User: The target is the ribonuclease P protein component from Eubacteriales.

Target sequence: MQKKYLIKKNSDYRKVYNKGISLSNRYTVIFVYKNNLNLKRLGFSVSKKIGKAVRRNFVRRRMKEICRLNKDWFLNGYDYIFIARKGIDEISYKALKNGMEKLAYRISKHITRET

Starting nanobody binder: EVQLVESGGGLVQAGGSLRLSCAASGSPLSVFLNRWYRQAPGKQRELVASILSGGTTYYVDSVKGRFTISRDNAENTLYLQMNSLKPEDTAVYYCWDFDEYDGGDMYWGQGTQVTVSS

Predicted starting complex, target first:
Amino acid sequence: MQKKYLIKKNSDYRKVYNKGISLSNRYTVIFVYKNNLNLKRLGFSVSKKIGKAVRRNFVRRRMKEICRLNKDWFLNGYDYIFIARKGIDEISYKALKNGMEKLAYRISKHITRET
Amino acid sequence: EVQLVESGGGLVQAGGSLRLSCAASGSPLSVFLNRWYRQAPGKQRELVASILSGGTTYYVDSVKGRFTISRDNAENTLYLQMNSLKPEDTAVYYCWDFDEYDGGDMYWGQGTQVTVSS
């Protein structure tokens, strides 16, 4: 995924966590907040509770690839963070993709409903 | 693992004040992200205030300047000081605990009722 589509600074992550709208499903949490950059940006978090480093890297890369192939799910001008929940490393690519798609659609609808 | 219990709700006249408490048991509150939410009858649950690790706070516009979120890590308690209360603040108030580093789990309290009479 090109670097311009990634949240880089810890302070930007913290802004999204502090001020953002959140939704979750069984395997992921999503946060979203306005970024004032005319870009869509994505962040990914996989905690040590998910597993060892190899397993965490597998999950992170899979979520990144899903988002890279599906950028049209996301609105320009917003930062989105996906957080992995326990069990995410045990589901299929298709199940993860479908769950992430539903969350992205639902949270974007929340943003546009009250803007 | 974390159990959250809110207290301090009740009936108060408009212009009055209340302080809500949220005591954590079983495990400490996370130091990452805590929030207060509220839900009025027939409405969706809405964010009220957030406090992040390091103490940075956020308030929705409707409560800014009137409400103060704080956390006492030694007492393992989250607070919401509510001043200049209005009838539109009437809701069930919920505390919420989230730690990005705890497998993405979030914990909700059972809620405490706040009723502001005109």

Reply: All structures and effects on binding described here come from computation, with no experimental measurement.

User: Numbering sequentially along each chain, the first variant changes the binder's F to L at position 32, Y to A at 101 and D to G at 105. F32 rests against the target's Y17, Y101 grazes its S47 and K49, and D105 its R85. Is this bad news for binding?

Reply: Yes, predicted binding is weaker. L32 and A101 make only faint contact, G105 makes nothing lasting, and the binder's E100 loses its hydrogen bond to the target's Y17. No single mutation can be blamed. The start remains the parent sequence, the best design so far, on which each variant is built.

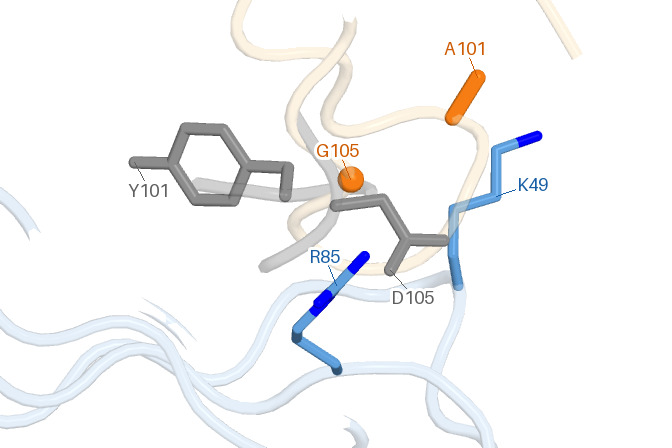
Y to A at 101 and D to G at 105 near the target's K49 and R85, with old side chains gray, new ones orange and target residues blue. These views use one predicted model apiece and draw its polar contacts as dashes; the text follows the consensus of the predictions, so the two can differ.

User: In CDR3, D102 forms a salt bridge with the target's K49. With D to S at position 102, is the complex more or less stable?

Reply: More stable, by prediction, so this becomes the parent sequence. Serine only brushes the target's S47, K49 and K86. The contacts don't explain the gain, though an exposed salt bridge may barely repay the cost of displacing water.

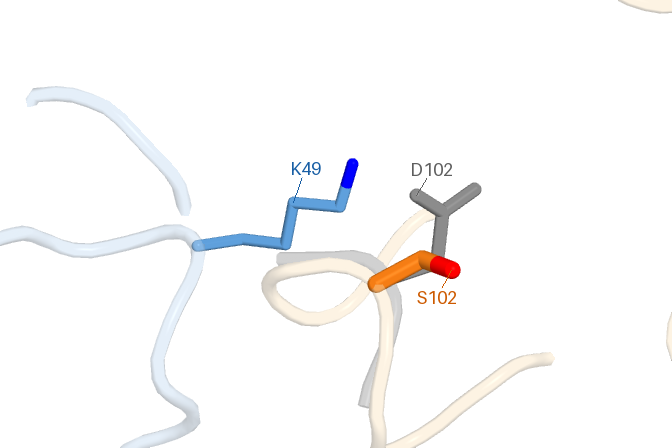
D to S at 102, beside the target's K49.

User: The backbone of G103 hydrogen-bonds to the target's S47 and K86. Is the binder worse than the parent sequence after G to Y at position 103?

Reply: Yes, it is predicted to bind worse. Tyrosine lies against K86, but both bonds vanish, as do the binder's G104 bond to the target's R85 and M106 contact with its S24. The ring probably crowds the loop.

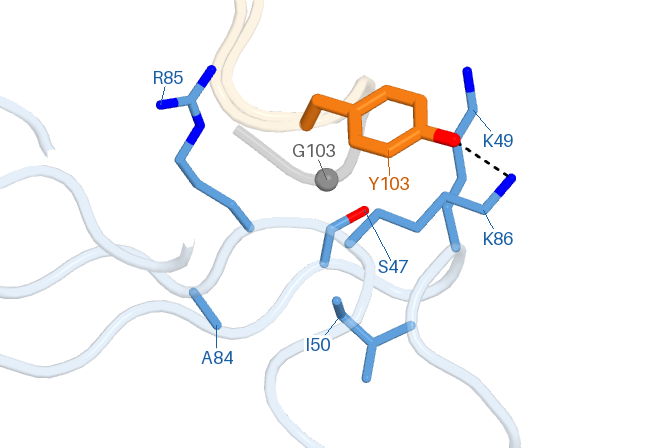
G to Y at 103, among the target's S47, K49, R85 and K86.

User: R35 in CDR1 hydrogen-bonds to the target's backbone at Y17 and G20. Does R to S at position 35 make the binder stickier?

Reply: No, much less sticky in the model. S35 has no stable contact, and a new bond from the binder's S50 to the target's N18 doesn't compensate. Serine is presumably too short to reach the backbone oxygens that arginine holds.

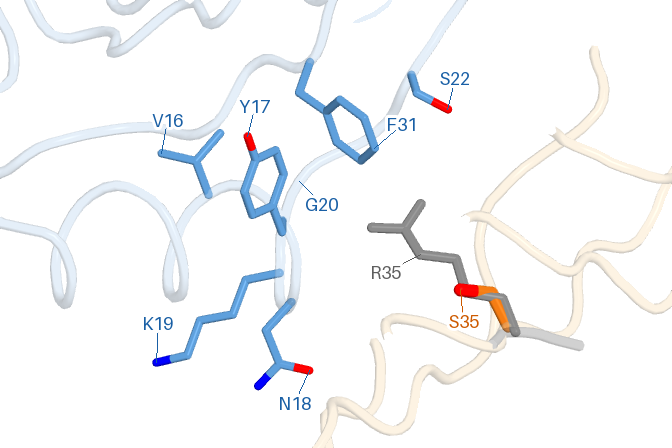
R to S at 35, facing the target's Y17 and G20.

User: L52 in CDR2 nestles against the target's R14 and N18. What happens to binding with L to R at position 52?

Reply: Predicted binding falls sharply, and the binder can't be placed reliably. A positive charge beside R14 is a plausible cause.

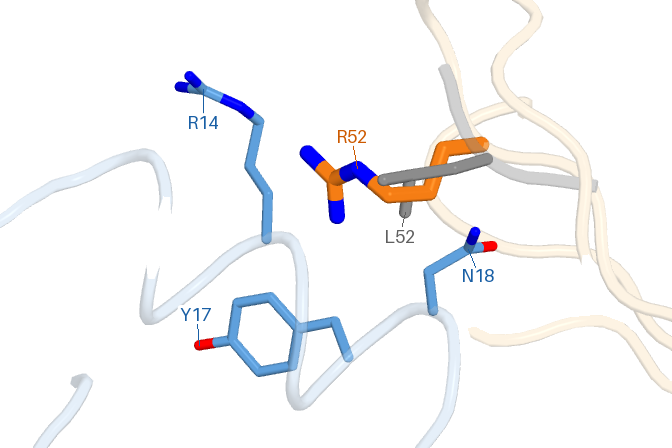
L to R at 52, near the target's R14, Y17 and N18.

User: Take L to V at position 33, Y to V at 101 and S to I at 102. L33 contacts the target's Y17 and F31, while Y101 and S102 skim its S47 and K49. Is that bad news?

Reply: Yes, computed binding is far weaker. V101 meets K49, but V33 hardly reaches Y17 and I102 holds nothing. Despite added packing elsewhere, the binder's S53 and E100 lose hydrogen bonds to the target's R14 and Y17. Shortening residue 33 may contribute, but its effect isn't isolated.

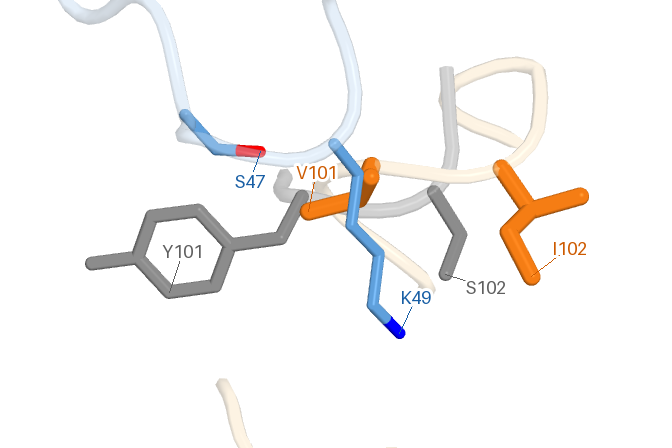
Y to V at 101 and S to I at 102, with the target's S47 and K49.

User: G104 bonds through its backbone to the target's R85. Would G to P at position 104 make the complex more or less stable?

Reply: More stable, the model suggests, and this is the new parent sequence. Proline only grazes R85, and the binder shifts: F32 gains the target's F31 and I83, and L52 gains its Y17, while S53 lets go of R14 and F98 of I83. Proline may stiffen CDR3 in a useful shape.

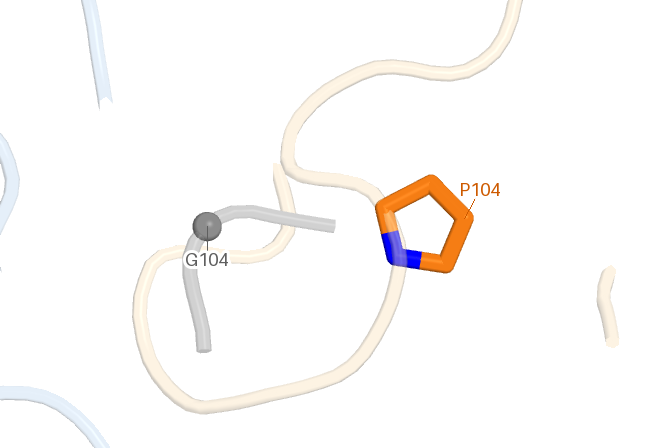
G to P at 104, with no target residue close enough to draw.

User: Now the backbone of G103 bonds to the target's R85. Does G to Y at position 103 make a worse binder in this setting?

Reply: Yes, predicted binding is weaker. Tyrosine merely brushes the target's N25, R26 and R85. The binder's Y101 gains contact with R85, but its S102 leaves K86. In both settings, the ring seems to cost backbone bonding.

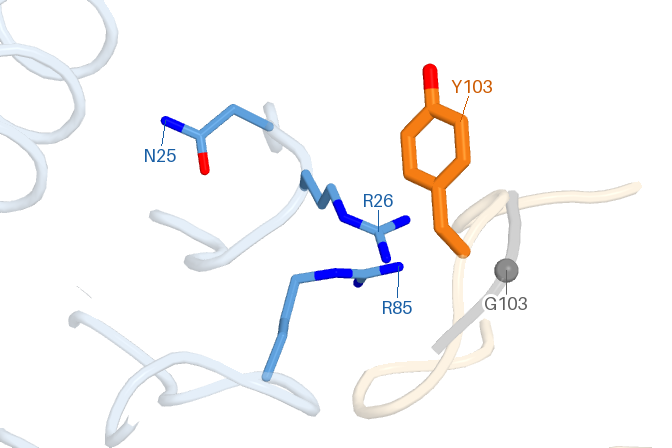
G to Y at 103, near the target's N25, R26 and R85.

User: L52 currently touches the target's R14, Y17 and N18. Does L to I at position 52 make the binder stickier?

Reply: No, it is modelled as less sticky. Isoleucine touches the same residues, but the binder shifts, regaining S53's bonds to R14 while losing F32's contacts with the target's F31 and I83. Branching nearer the backbone may fit less well.

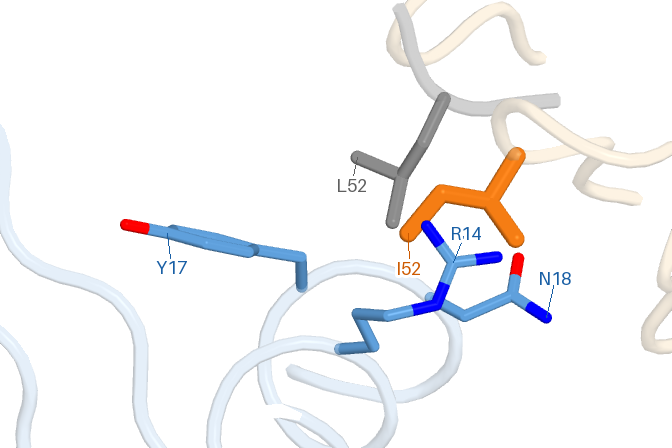
L to I at 52, against the target's R14, Y17 and N18.

User: E100 in CDR3 lies against the target's I83, and its backbone bonds to R85. What does E to K at position 100 do to binding?

Reply: Predicted binding stays put, and the parent sequence is kept. Lysine rests on the target's Y17 instead. The binder shifts, recovering S53's bonds to R14 and F98's contact with I83 while F32 and L52 lose packing, changes that may cancel.

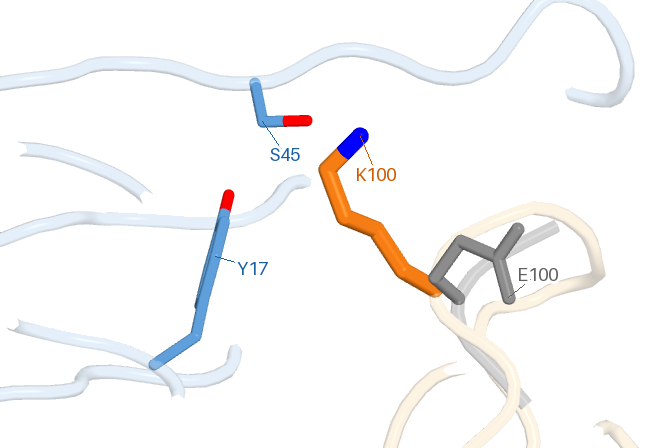
E to K at 100, with the target's Y17 and S45.

User: Consider E to K at position 100 together with I to M at 51 and G to A at 103. I51 grazes the target's N18, and E100 and G103 both bond to its R85. Is this bad news?

Reply: No, it's good news in the prediction, and all three enter the parent sequence. K100 hydrogen-bonds to the target's Y17 and S45, lies along Y17 and I83, and bonds through its backbone to S47 and K49. A103 touches K86, while M51 still only grazes N18. As the binder shifts, Q44 bonds to the target's R113 and W96 meets F31, though F32 and L52 lose some packing. Lysine alone was neutral, so the gain apparently needs one or both of the other mutations.

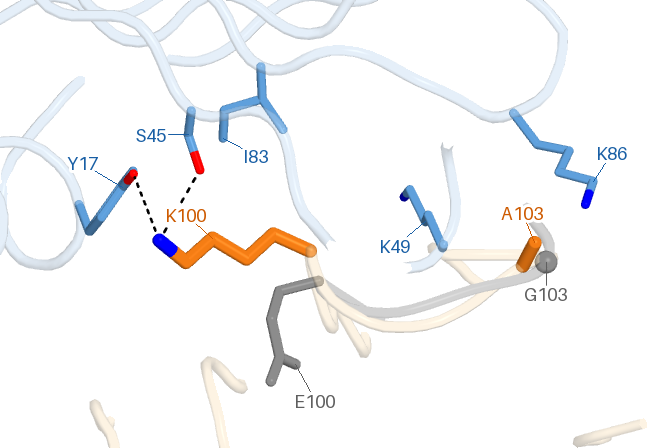
E to K at 100 and G to A at 103, among the target's Y17, S45, K49, I83 and K86.

User: T57 in CDR2 has only marginal contact with the target's N18. With T to I at position 57, is the complex more or less stable?

Reply: Far less stable, as computed. Isoleucine's contact is equally marginal. The binder's P104 gains a bond to the target's R85, but K100 loses those to S45, S47 and K49. Local contacts don't explain this distant effect.

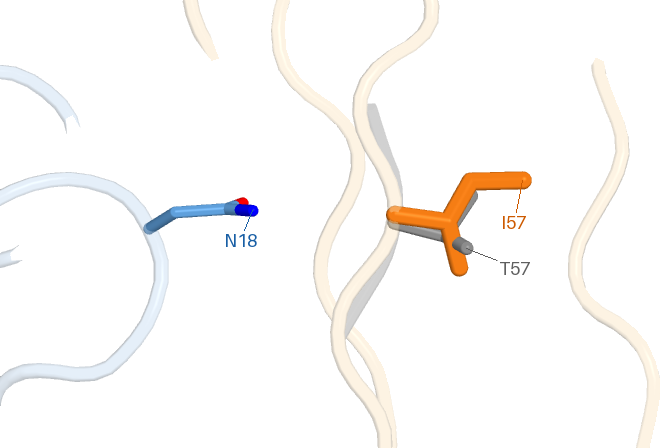
T to I at 57, beside the target's N18.

User: L52 again sits against the target's R14 and N18. Is the binder worse after L to F at position 52?

Reply: Yes, it is expected to bind much worse. The ring also reaches Y17, and some contacts form elsewhere, but the binder's S53 loses its backbone bond to R14, Q44 loses R113 and K100 stops packing against Y17. With arginine and isoleucine also faring worse, this spot seems to favor leucine's particular shape.

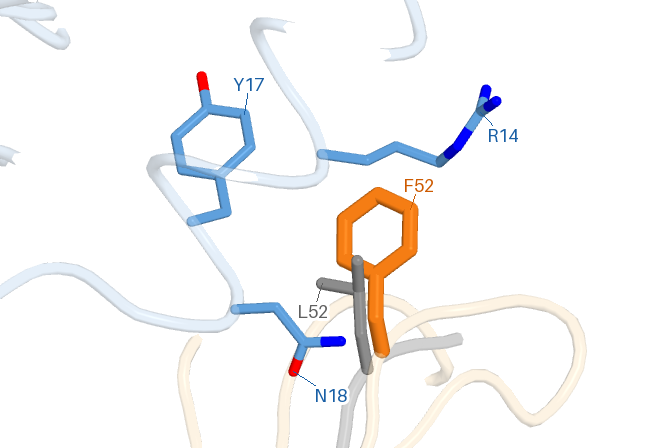
L to F at 52, against the target's R14, Y17 and N18.

User: S50 bonds to the target's N18 backbone, F98 covers its V29, F31 and I83, and K100 bonds to its Y17 and S45. Do S to T at position 50, F to I at 98 and K to L at 100 make the binder stickier?

Reply: No, predicted binding is far weaker, with no trustworthy arrangement of the complex. Losing an aromatic ring, losing lysine's amine or crowding position 50 could each matter.

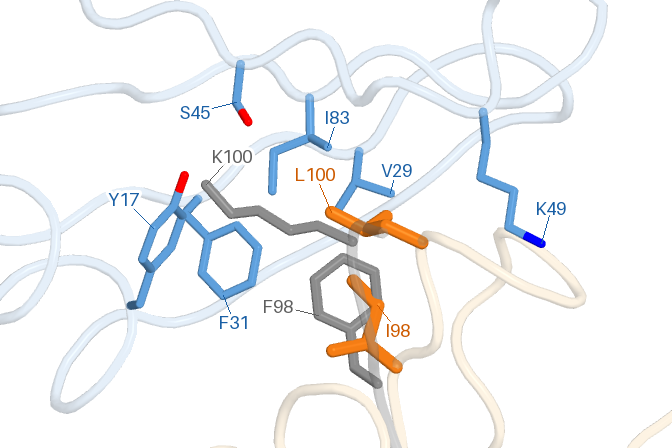
F to I at 98 and K to L at 100, near the target's Y17, V29, F31, S45 and I83.

User: S53 hydrogen-bonds to the target's R14, the S102 backbone bonds to its K49, and M106 touches its V29. What happens with S to I at position 53, S to D at 102 and M to L at 106?

Reply: Modelled binding drops steeply, and the binder's placement is uncertain. Isoleucine lacks serine's hydroxyl, and aspartate was already less favorable at 102, but this variant can't apportion the loss.

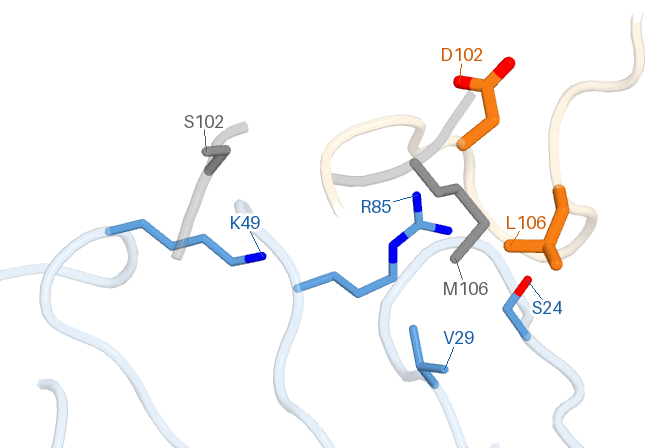
S to D at 102 and M to L at 106, overlaid on the earlier pose near the target's V29 and K49.

User: L33 in CDR1 leans on the target's F31. Is L to W at position 33 bad news?

Reply: Yes, very bad news for predicted binding. Tryptophan touches both Y17 and F31, but the binder's F32 loses Y17, S50 trades packing against N18 for a hydrogen bond, and S53 loses its backbone bond to R14. The large ring probably displaces its neighbors.

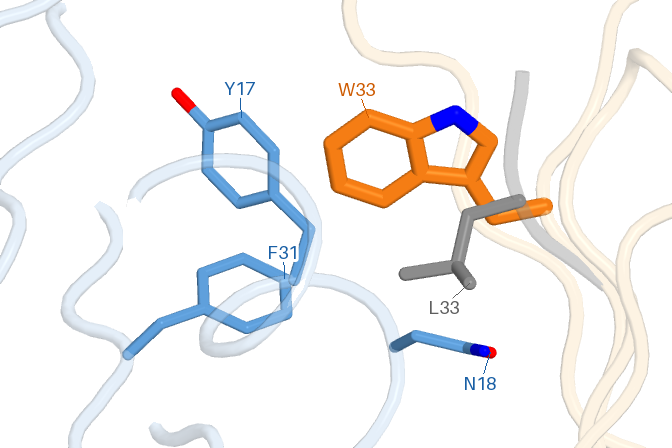
L to W at 33, with the target's Y17, N18 and F31.

User: Y58 in CDR2 lies across the target's N18 and K19. Would Y to E at position 58 leave the complex more or less stable?

Reply: Much less stable, by prediction. Glutamate keeps both contacts and adds a salt bridge to K19, while the binder's Q44 loses the target's R113. Tyrosine's broad ring seems worth more than the charge pair.

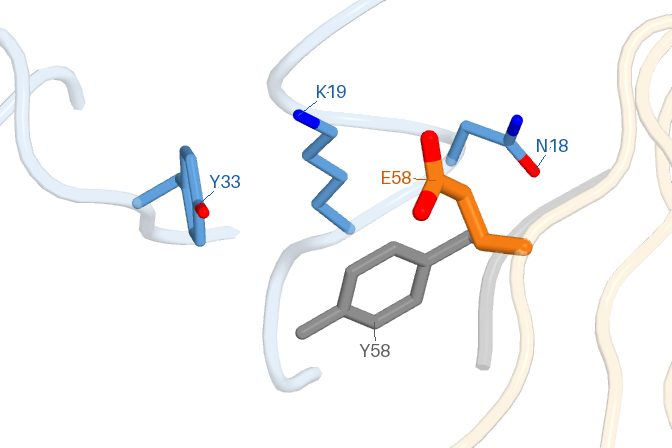
Y to E at 58, beside the target's N18 and K19.

User: S50 in CDR2 fits against the target's N18 and bonds to its backbone. Is the binder worse after S to Q at position 50?

Reply: Yes, it is predicted to bind far worse, and no dependable pose emerges. Glutamine may be too long for the space.

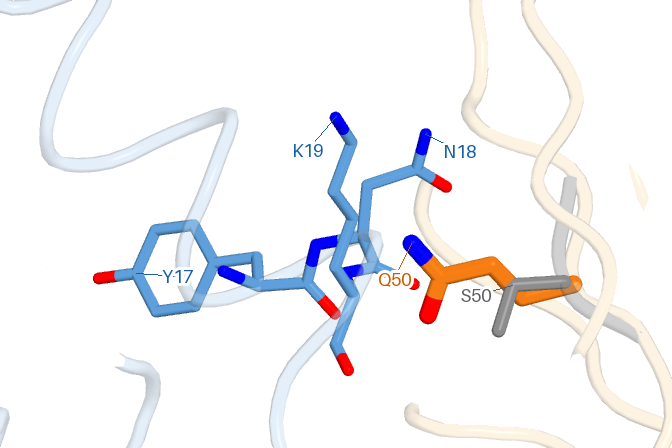
S to Q at 50, overlaid on the earlier pose by the target's Y17, N18 and K19.

User: Which design is best overall?

Reply: The one carrying I to M at position 51, E to K at 100, D to S at 102, G to A at 103 and G to P at 104. It is predicted to bind far better than the start, with a confidently modelled interface.

Final sequence: EVQLVESGGGLVQAGGSLRLSCAASGSPLSVFLNRWYRQAPGKQRELVASMLSGGTTYYVDSVKGRFTISRDNAENTLYLQMNSLKPEDTAVYYCWDFDKYSAPDMYWGQGTQVTVSS

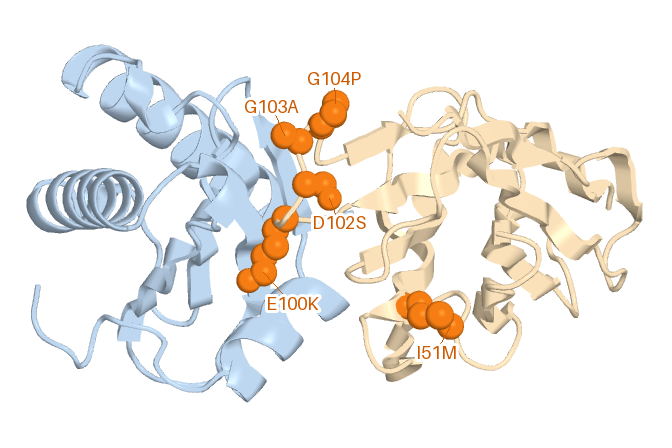
The final complex, with the target pale blue, the binder pale orange and side chains that differ from the start as orange spheres.

User: What does this target want from a binder?

Reply: Around the target's R14 to G20, the predictions favor arginine at binder position 35 to reach the backbone, small serine at 50, leucine at 52 and tyrosine at 58, with S53 bonding to R14. The target's hydrophobic patch of Y17, V29, F31 and I83 is covered by the binder's F32, L33, W96, F98 and M106, though only position 33 was changed alone.

In CDR3, they favor serine at 102, a small residue at 103 and proline at 104. Lysine at 100, reaching the target's Y17 and S45, is favored in the company of M51 and A103. The binder's D105 pairs with the target's K49 and R85.

The predictions argue against extra bulk at 33, 50, 52 and 103, and against isoleucine at 57. Although the target is rich in positive charge, acids at 58 and 102 fare worse despite forming salt bridges, so fit appears to count for more than adding charge pairs.